Editing a minibinder against a Pseudomonas MqsA family antitoxin

The target was a type II TA system antitoxin MqsA family protein from Pseudomonas.

Target sequence: MKMKRECLCCGAPQGMARFEGRALEVSYQDLKRTVPGLAGWACSECNEVEFDTDSALRYAKAGDELIEDARQAVAEEMKRMRKRLNRTQKQMVAIAGGGHNAFSRYERAEVEPPRALWVLLTLLDRNPSLIQQVEQIAAEGAVKLDHLVAEKGKARLEY

Starting binder sequence: MGSYLVIEVDDPRRAARELRRELEAVGISVVEREALPFDDRVLVVELEASREDVRAFKRIIADNYGEEAAKISFARDEEEDALYVIIRFVPR

Predicted structure:
């Protein structure tokens, strides 16, 4: 192949120059990994980059591995927090919502837990004595409207 | 950075289907590559190595996901004279 070529982004006729041995970081959330030995072409004018196919595949595979590692770490942390609270997956459904298999799916990394659930479980992990209050609140169900309407009716009579 | 774009969305499978339709509507192909396992939340996008295809692709990405996403790099396949980008959708 030629040592220089046209940049397809900015049109510079000899803008693309060959590179080899470049290391790039791939990241996902707060996880990072360096992918070494990448090769391709880079534009000196607009910084457009075209990677060799094998370099692009190695970079993508590293990205996929980071995403999978993040999912597995979350699933393992969900399991650790539940076990520390000494609760079964079924008992956690009363807190988490969803279907009867929801917590099993979180712990197998099949489904990401909702952000609010993650925050709640993290709070419980830091304050395990709150678990009974949380379960009591969940067991009370929806607010009974009869009691709320009766309280407003009582206030209206006193006016 | 690389030719690998990760996009956070509410429904990854639906987002992949919708982007595929939009790309195909302007003549940009979505292909399968033997080196990558099948995943209906991932698109392997193939462009002709032309300024027209590059502009069209970058406009679609910018309109949907912002100008920073459109700065993604390509992979160049010298034998087919084509460009590739891998787009992965993940849940928000």
């Amino acid at each position: 192949m030629k040592m220089k070529r046209e940049c397809l982004c900015c049109g510079a006729p000899q803008g693309m120059a060959r590179f080899e041995g470049r290391a790039l970081e791939v990241s996902y959330q707060d996880l990072k990994r360096t992918v070494p030995g990448l090769a391709g072409w880079a534009c000196s004018e607009c910084n457009e980059v075209e990677f060799d196919t094998d370099s692009a595949l190695r970079y993508a595979k590293a990205g996929d591995e980071l995403i999978e590692d993040a999912r597995q770490a979350v699933a393992e942390e969900m399991k650790r927090m539940r076990k520390r609270l000494n609760r079964t997956q079924k008992q956690m459904v009363a807190i988490a919502g969803g279907g009867h298999n929801a917590f099993s799916r979180y712990e197998r990394a099949e489904v990401e837990p909702p952000r609010a659930l993650w925050v709640l479980l993290t709070l419980l992990d830091r304050n395990p004595s709150l678990i009974q209050q949380v379960e009591q609140i969940a067991a009370e169900g929806a607010v009974k409207l009869d009691h709320l309407v009766a309280e407003k009716g009582k206030a209206r009579l006193e006016y | 950075m690389g030719s690998y774009l990760v996009i956070e969305v509410d429904d990854p499978r639906r987002a992949a289907r919708e982007l595929r339709r939009e790309l195909e509507a302007v003549g940009i192909s979505v292909v399968e590559r033997e080196a990558l396992p099948f995943d209906d939340r991932v698109l392997v996008v193939e462009l002709e190595a032309s300024r027209e295809d590059v502009r069209a692709f970058k406009r679609i990405i910018a309109d949907n996901y912002g100008e920073e996403a459109a700065k993604i790099s390509f992979a160049r396949d010298e034998e087919e004279d084509a460009l590739y980008v891998i787009i992965r959708f993940v849940p928000r």

All structures and binding outcomes here were computed, and none was checked by experiment.

The first candidate changed binder Arg33 to Asp and Arg88 to His. Arg33 had grazed target Thr53, while Arg88 had formed a salt bridge with target Asp64 and rested against Ile67. If these edits were made, the prediction ran, binding would be badly compromised. His88 kept the Ile67 contact and hydrogen-bonded to Asp64, and Asp33 brushed target Leu57. A negative charge near this acidic target helix may have been unfavorable, though neither edit was tested alone. The starting design remained the current lead.

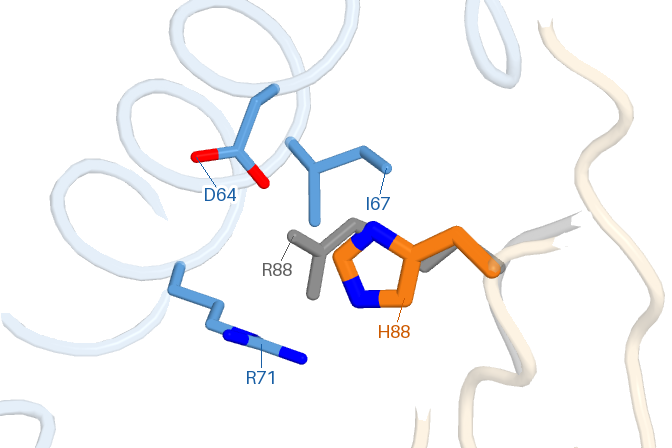
Binder Arg88 to His beside target Asp64, Ile67 and Arg71, with the old side chain gray, the new one orange and target residues blue. These views use one predicted model apiece and draw its polar contacts as dashes; the text goes by what most predictions agree on, which may be fewer bonds.

Next came Ala75 to Lys and Glu78 to Lys. Ala75, on the binder's fourth strand, had lightly touched target Phe51 and Ala56, and loop residue Glu78 had contacted target Met1 and paired with Arg5. The edits were expected to weaken binding greatly. No reliable bound arrangement emerged. Lys75 may have crowded the target, or Lys78 may have repelled its Arg5.

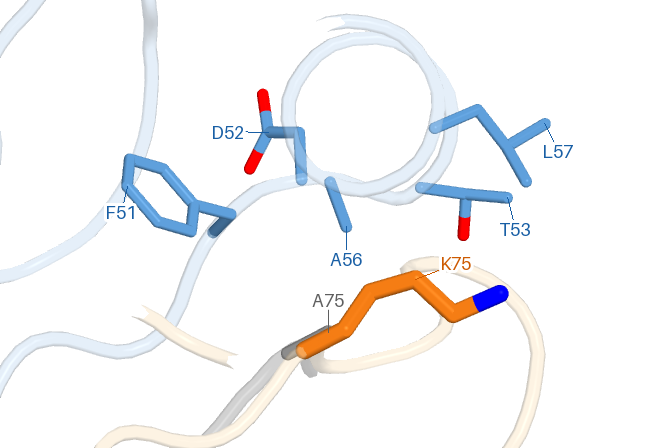
Binder Ala75 to Lys near target Phe51, Thr53 and Ala56.

The third candidate combined Lys58 to Asn with Asp77 to Thr. From the binder's second helix, Lys58 had touched target Cys9 and formed a salt bridge with Glu48, while Asp77 had grazed target Thr53. This variant's interface was predicted to bind far worse. Thr77 still only grazed Thr53, but the short, neutral Asn58 lost the bridge, a plausible cause. Binder Glu78 also lost its pairing with target Arg5.

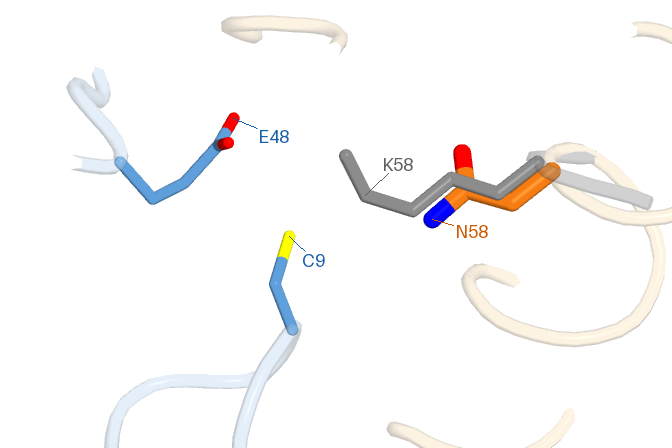
Binder Lys58 to Asn beside target Cys9 and Glu48.

Phe38 to Gln, in a loop, and Tyr84 to Phe, on the fifth strand, altered binder residues that had made no consistent target contact. Once both were in the sequence, computed affinity was higher, and this candidate became the current lead. Phe84 settled against target Thr53 and Ala56, while Gln38 found no lasting partner. Shedding the tyrosine hydroxyl or making the loop more polar could have helped, but their effects were not separated.

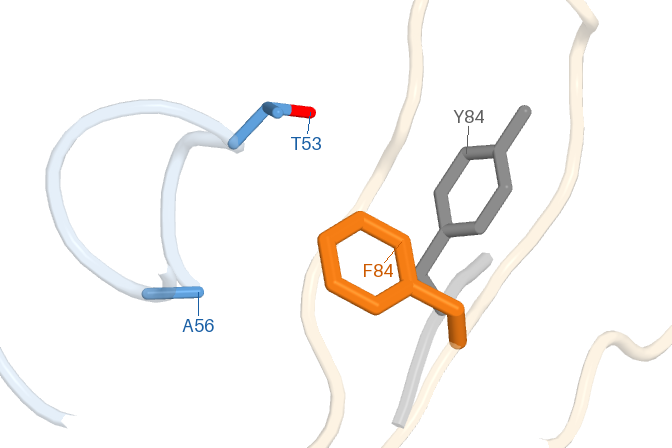
Binder Tyr84 to Phe beside target Thr53 and Ala56.

Ala49 to Val and Ser50 to Asp changed a binder loop where both residues had skimmed target Leu8. Following these edits, the binder was predicted to bind much less tightly, and it could not be placed with confidence. Extra bulk or a charge beside the hydrophobic leucine may have interfered, but such faint contacts explained little.

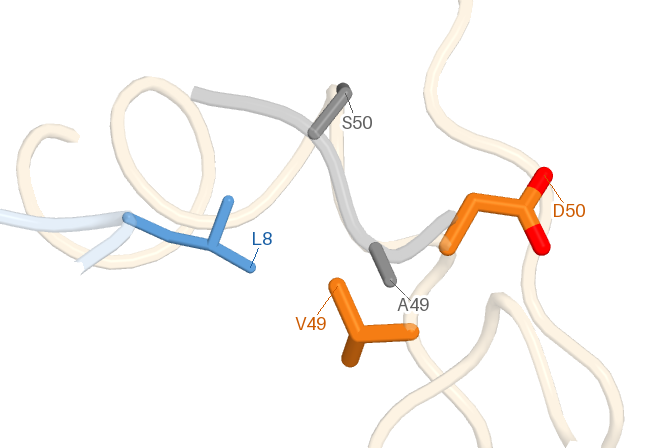
Binder Ala49 to Val and Ser50 to Asp, overlaid on the current lead's pose near target Leu8.

Another candidate paired Arg51 to Ser with Ala75 to Leu. Arg51, on the second helix, had hydrogen-bonded to the target backbone at Leu8 and Cys9 and lain against Leu8 and Gly11. Ala75 had sat near target Phe51 and Ala56. The binder bearing both was modelled as engaging far less tightly than the current lead, with no dependable placement. As with lysine earlier, position 75 may have lacked room, although the loss of arginine confounded that reading.

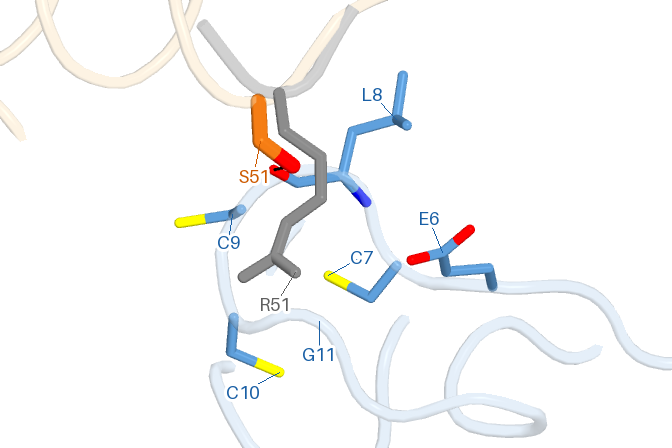
Binder Arg51 to Ser beside target Leu8, Cys9 and Gly11.

Gly2 to Ser came with Phe84 to Lys. Gly2 had brushed target Leu24, Phe51 and Tyr59, and Phe84 had leaned on target Thr53 and Ala56. With these edits, predicted binding was largely untouched, so the current lead stayed. Lys84 made no lasting contact, but Ser2 met target Tyr59, binder Arg33 paired with target Asp64, and binder Gln38 reached target Arg71 and Ala109. These gains may have offset the lost packing.

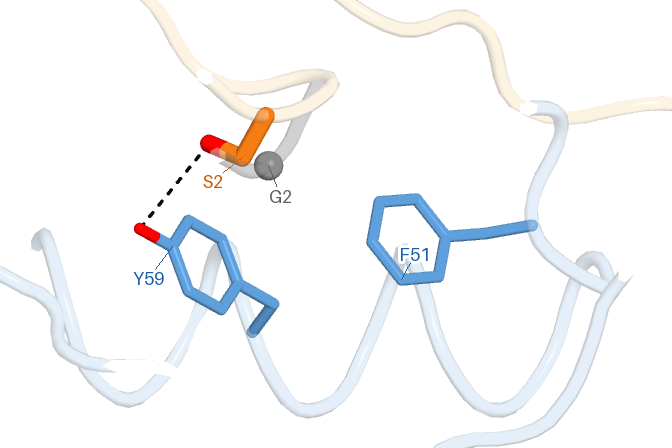
Binder Gly2 to Ser near target Phe51 and Tyr59.

The eighth candidate carried Gly2 to Glu and Ser73 to Asp. Gly2 had touched the target only lightly, whereas Ser73, just before the fourth strand, had nestled against target Val49 and Phe51. The pair was expected to weaken binding severely, and no trustworthy complex was found. Pressing a carboxylate against hydrophobic residues costs it favorable contact with water, a possible problem at either position.

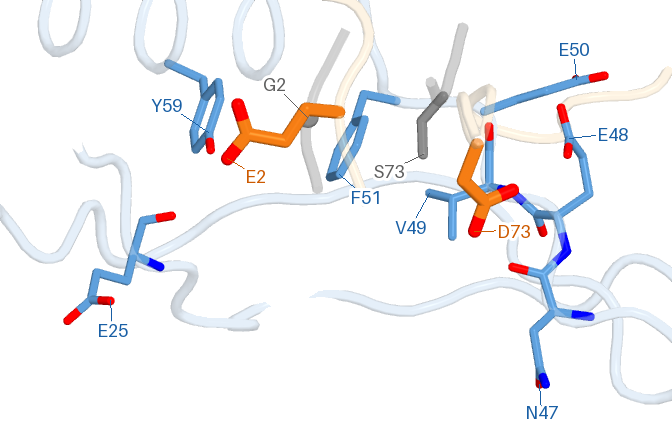
Binder Ser73 to Asp and Gly2 to Glu, overlaid on the current lead's pose near target Val49, Phe51 and Tyr59.

Leu36 to Lys and Arg88 to Gln followed. Loop residue Leu36 had rested on target Leu57, and Arg88, on the fifth strand, had engaged target Asp64 and Ile67. The modelled interface bound about as well as before, and neither edit was kept. Both new side chains made only glancing contact, and binder Tyr4 lost its hold on Asp64, but binder Asp40 gained a salt bridge with target Arg71. Arg88 therefore seemed replaceable, perhaps because another charge pair compensated.

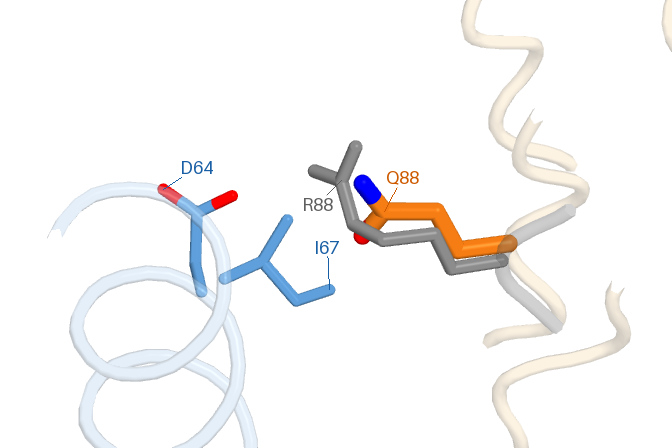
Binder Arg88 to Gln beside target Asp64 and Ile67.

Gly2 to Lys and Ser3 to Arg added positive charge near the binder's amino terminus. Both old residues had skimmed the target around Phe51 and Tyr59. After these edits, the binder was predicted to hold less tightly. Lys2 found no stable partner and Arg3 merely grazed those rings, while binder Tyr4 and Arg51 lost hydrogen bonds to the target backbone. Long, charged side chains may have suited this aromatic patch poorly.

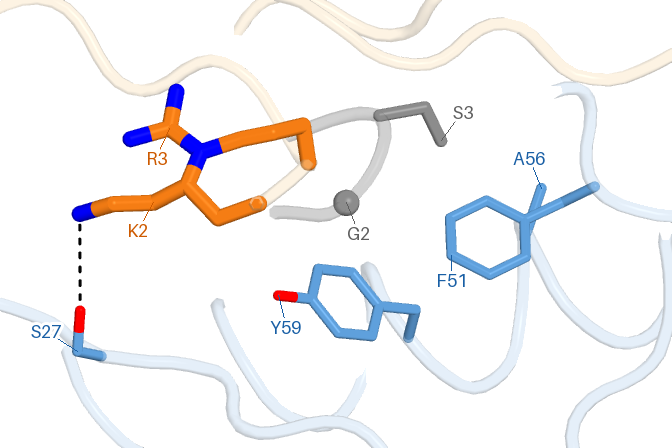
Binder Ser3 to Arg and Gly2 to Lys near target Phe51, Ala56 and Tyr59.

The next candidate joined Phe74 to His with Phe84 to Met. The backbone of Phe74 had hydrogen-bonded to that of target Val49 and Phe51, and Phe84 had contacted target Thr53 and Ala56. This binder was computed to engage about as tightly as the current lead, which was retained. His74 preserved the strand pairing and added hydrogen bonds to target Glu48 and Glu50, while Met84 only brushed target Leu57. Position 74 probably tolerated the swap because its main contribution came from the backbone.

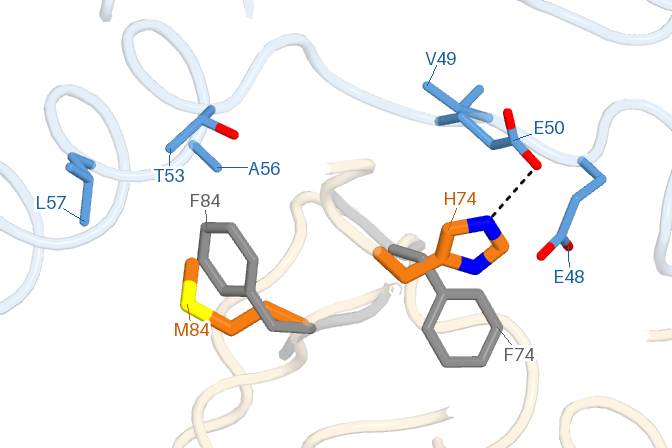
Binder Phe74 to His and Phe84 to Met near target Glu48, Glu50, Thr53 and Leu57.

Tyr4 to His was tried with Arg76 to Asp. Tyr4, on the first strand, had lain across target Tyr59, Ala60, Gly63 and Asp64, hydrogen-bonding to the last. Arg76 had formed a salt bridge with target Glu50 and, through its backbone, bonded to Phe51 and Thr53. Were these edits made, predicted binding would suffer greatly. No convincing placement emerged. Asp76 probably repelled Glu50, and the smaller histidine may have covered the target helix poorly.

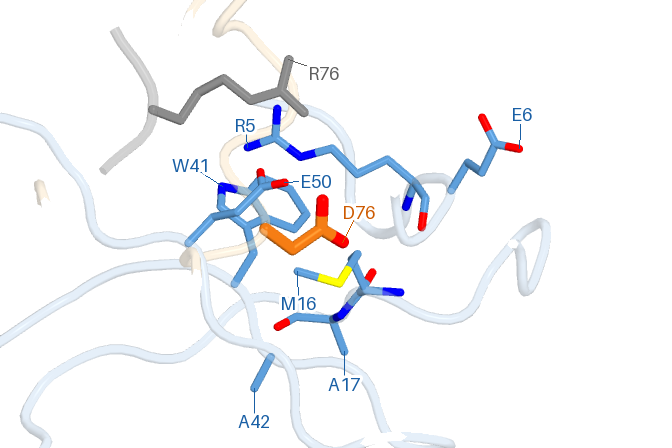
Binder Arg76 to Asp, overlaid on the current lead's pose near target Arg5, Trp41 and Glu50.

Then came Tyr4 to Lys with Lys58 to Asn. Tyr4 had covered the target helix around Gly63, and Lys58 had paired with target Glu48. The edits were expected to weaken binding sharply, and the bound position became uncertain. Losing the ring, the salt bridge or both could have been responsible, since each position had already figured in a steep decline.

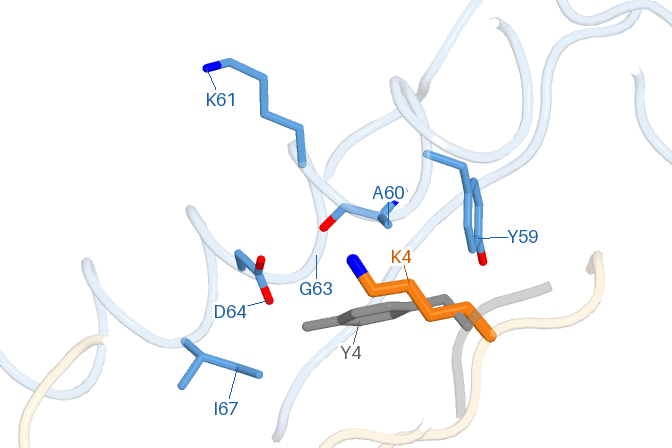
Binder Tyr4 to Lys, overlaid on the current lead's pose near target Tyr59, Ala60, Gly63 and Asp64.

Arg51 to Lys and Glu78 to Asp altered residues that had respectively gripped the target loop around Leu8 and paired with target Arg5. For this variant, the interface was predicted to bind much as before, and the current lead stood. Lys51 still touched Leu8 without the hydrogen bonds, and Asp78 kept the salt bridge. The arginine's hydrogen bonds apparently added little.

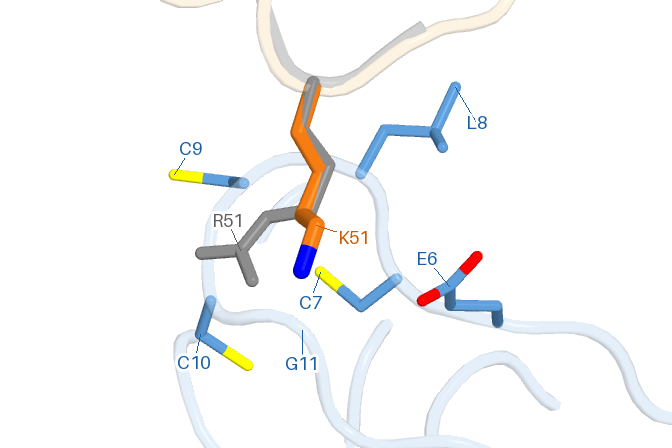
Binder Arg51 to Lys beside target Leu8, Cys9 and Gly11.

Arg51 to Ala and Glu78 to Ser revisited the same contacts with the target's Leu8 loop and Arg5. With both in the sequence, computed affinity was essentially unchanged, and neither was carried forward. Ala51 and Ser78 scarcely reached those partners, while binder Asp77 gained hydrogen bonds to target Thr53. Both long side chains looked dispensable, which cast suspicion on position 75 in the earlier candidates that enlarged it.

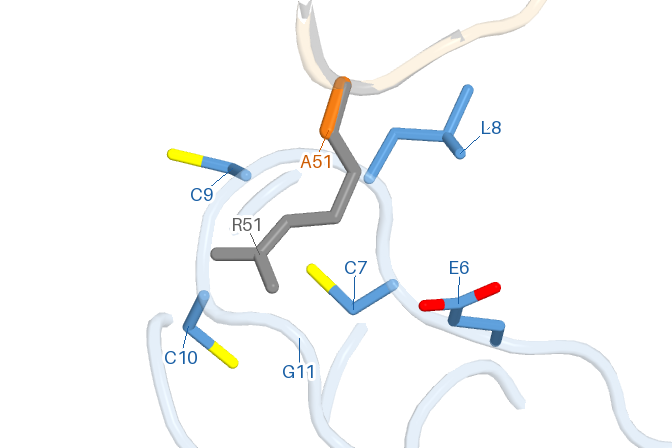
Binder Arg51 to Ala beside target Leu8, Cys9 and Gly11.

Met1 to Gly was combined with Lys58 to Arg. Binder Met1 had grazed target Leu24 and Phe51, and Lys58 had bridged to target Glu48. Following these edits, the binder was predicted to bind more tightly and became the current lead. Arg58 kept the bridge, and Gly1 made only light contact. Elsewhere, binder Arg33 paired with target Asp64 and binder Gln38 met target Arg71 and Ala109, while binder Leu36 and Val90 lost their packing. A small shift in seating may have helped, but neither edit could be credited alone.

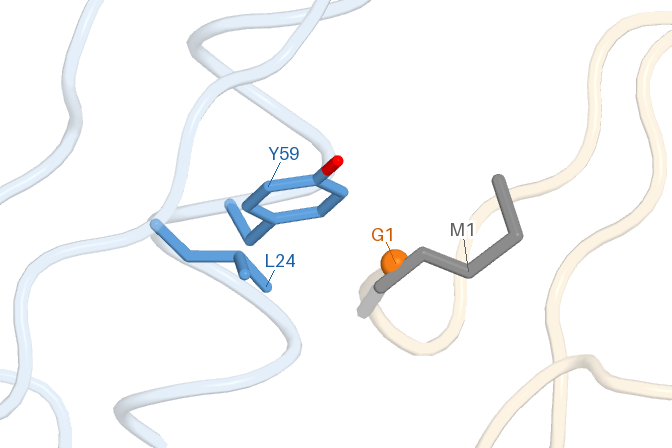
Binder Met1 to Gly near target Leu24 and Tyr59.

Leu47 to Met came with Ser50 to Thr. Leu47, on the third strand, had lacked any regular target contact, and Ser50 had skimmed target Leu8. The binder bearing them was expected to engage about as tightly as the current lead, so they were set aside. Contacts were unchanged, probably because both were mild swaps at or beyond the interface's edge.

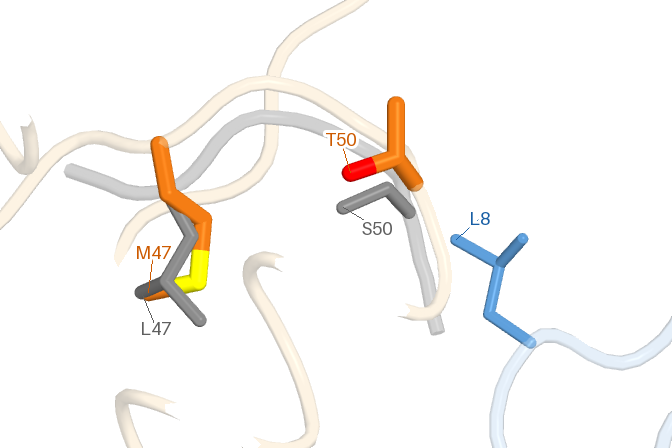
Binder Ser50 to Thr and Leu47 to Met, shown with target Leu8.

The best design overall carried Met1 to Gly, Phe38 to Gln, Lys58 to Arg and Tyr84 to Phe. It was predicted to bind far better than the start, with a confidently modelled interface.

Final binder sequence: GGSYLVIEVDDPRRAARELRRELEAVGISVVEREALPQDDRVLVVELEASREDVRAFRRIIADNYGEEAAKISFARDEEEDALFVIIRFVPR

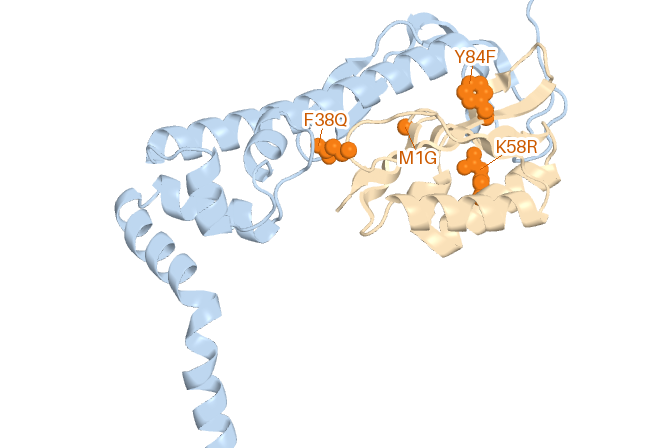
The whole final complex, with the target pale blue, the binder pale orange and side chains that differ from the start as orange spheres.

The predictions favored a binder whose backbone at positions 74 and 76 paired with the target strand around Phe51, with Tyr4 lying on the target helix and hydrophobic Val6, never edited, against target Tyr28 and Ile67. They also favored positive residues at 58 and 76, facing target Glu48 and Glu50. Binder Arg33 toward target Asp64, polar Gln38 toward target Arg71 and Ala109, and Phe84 against target Thr53 and Ala56 rounded out the best design, though binder positions 51, 74, 78, 84 and 88 each tolerated some substitution.

Predicted binding fell in candidates with bulk at binder position 75, aspartate at 33, 50, 73 or 76, long charged residues at 2 and 3, asparagine at 58, or a replacement for Tyr4. Because edits always came in pairs, each of these single-position preferences remained an inference.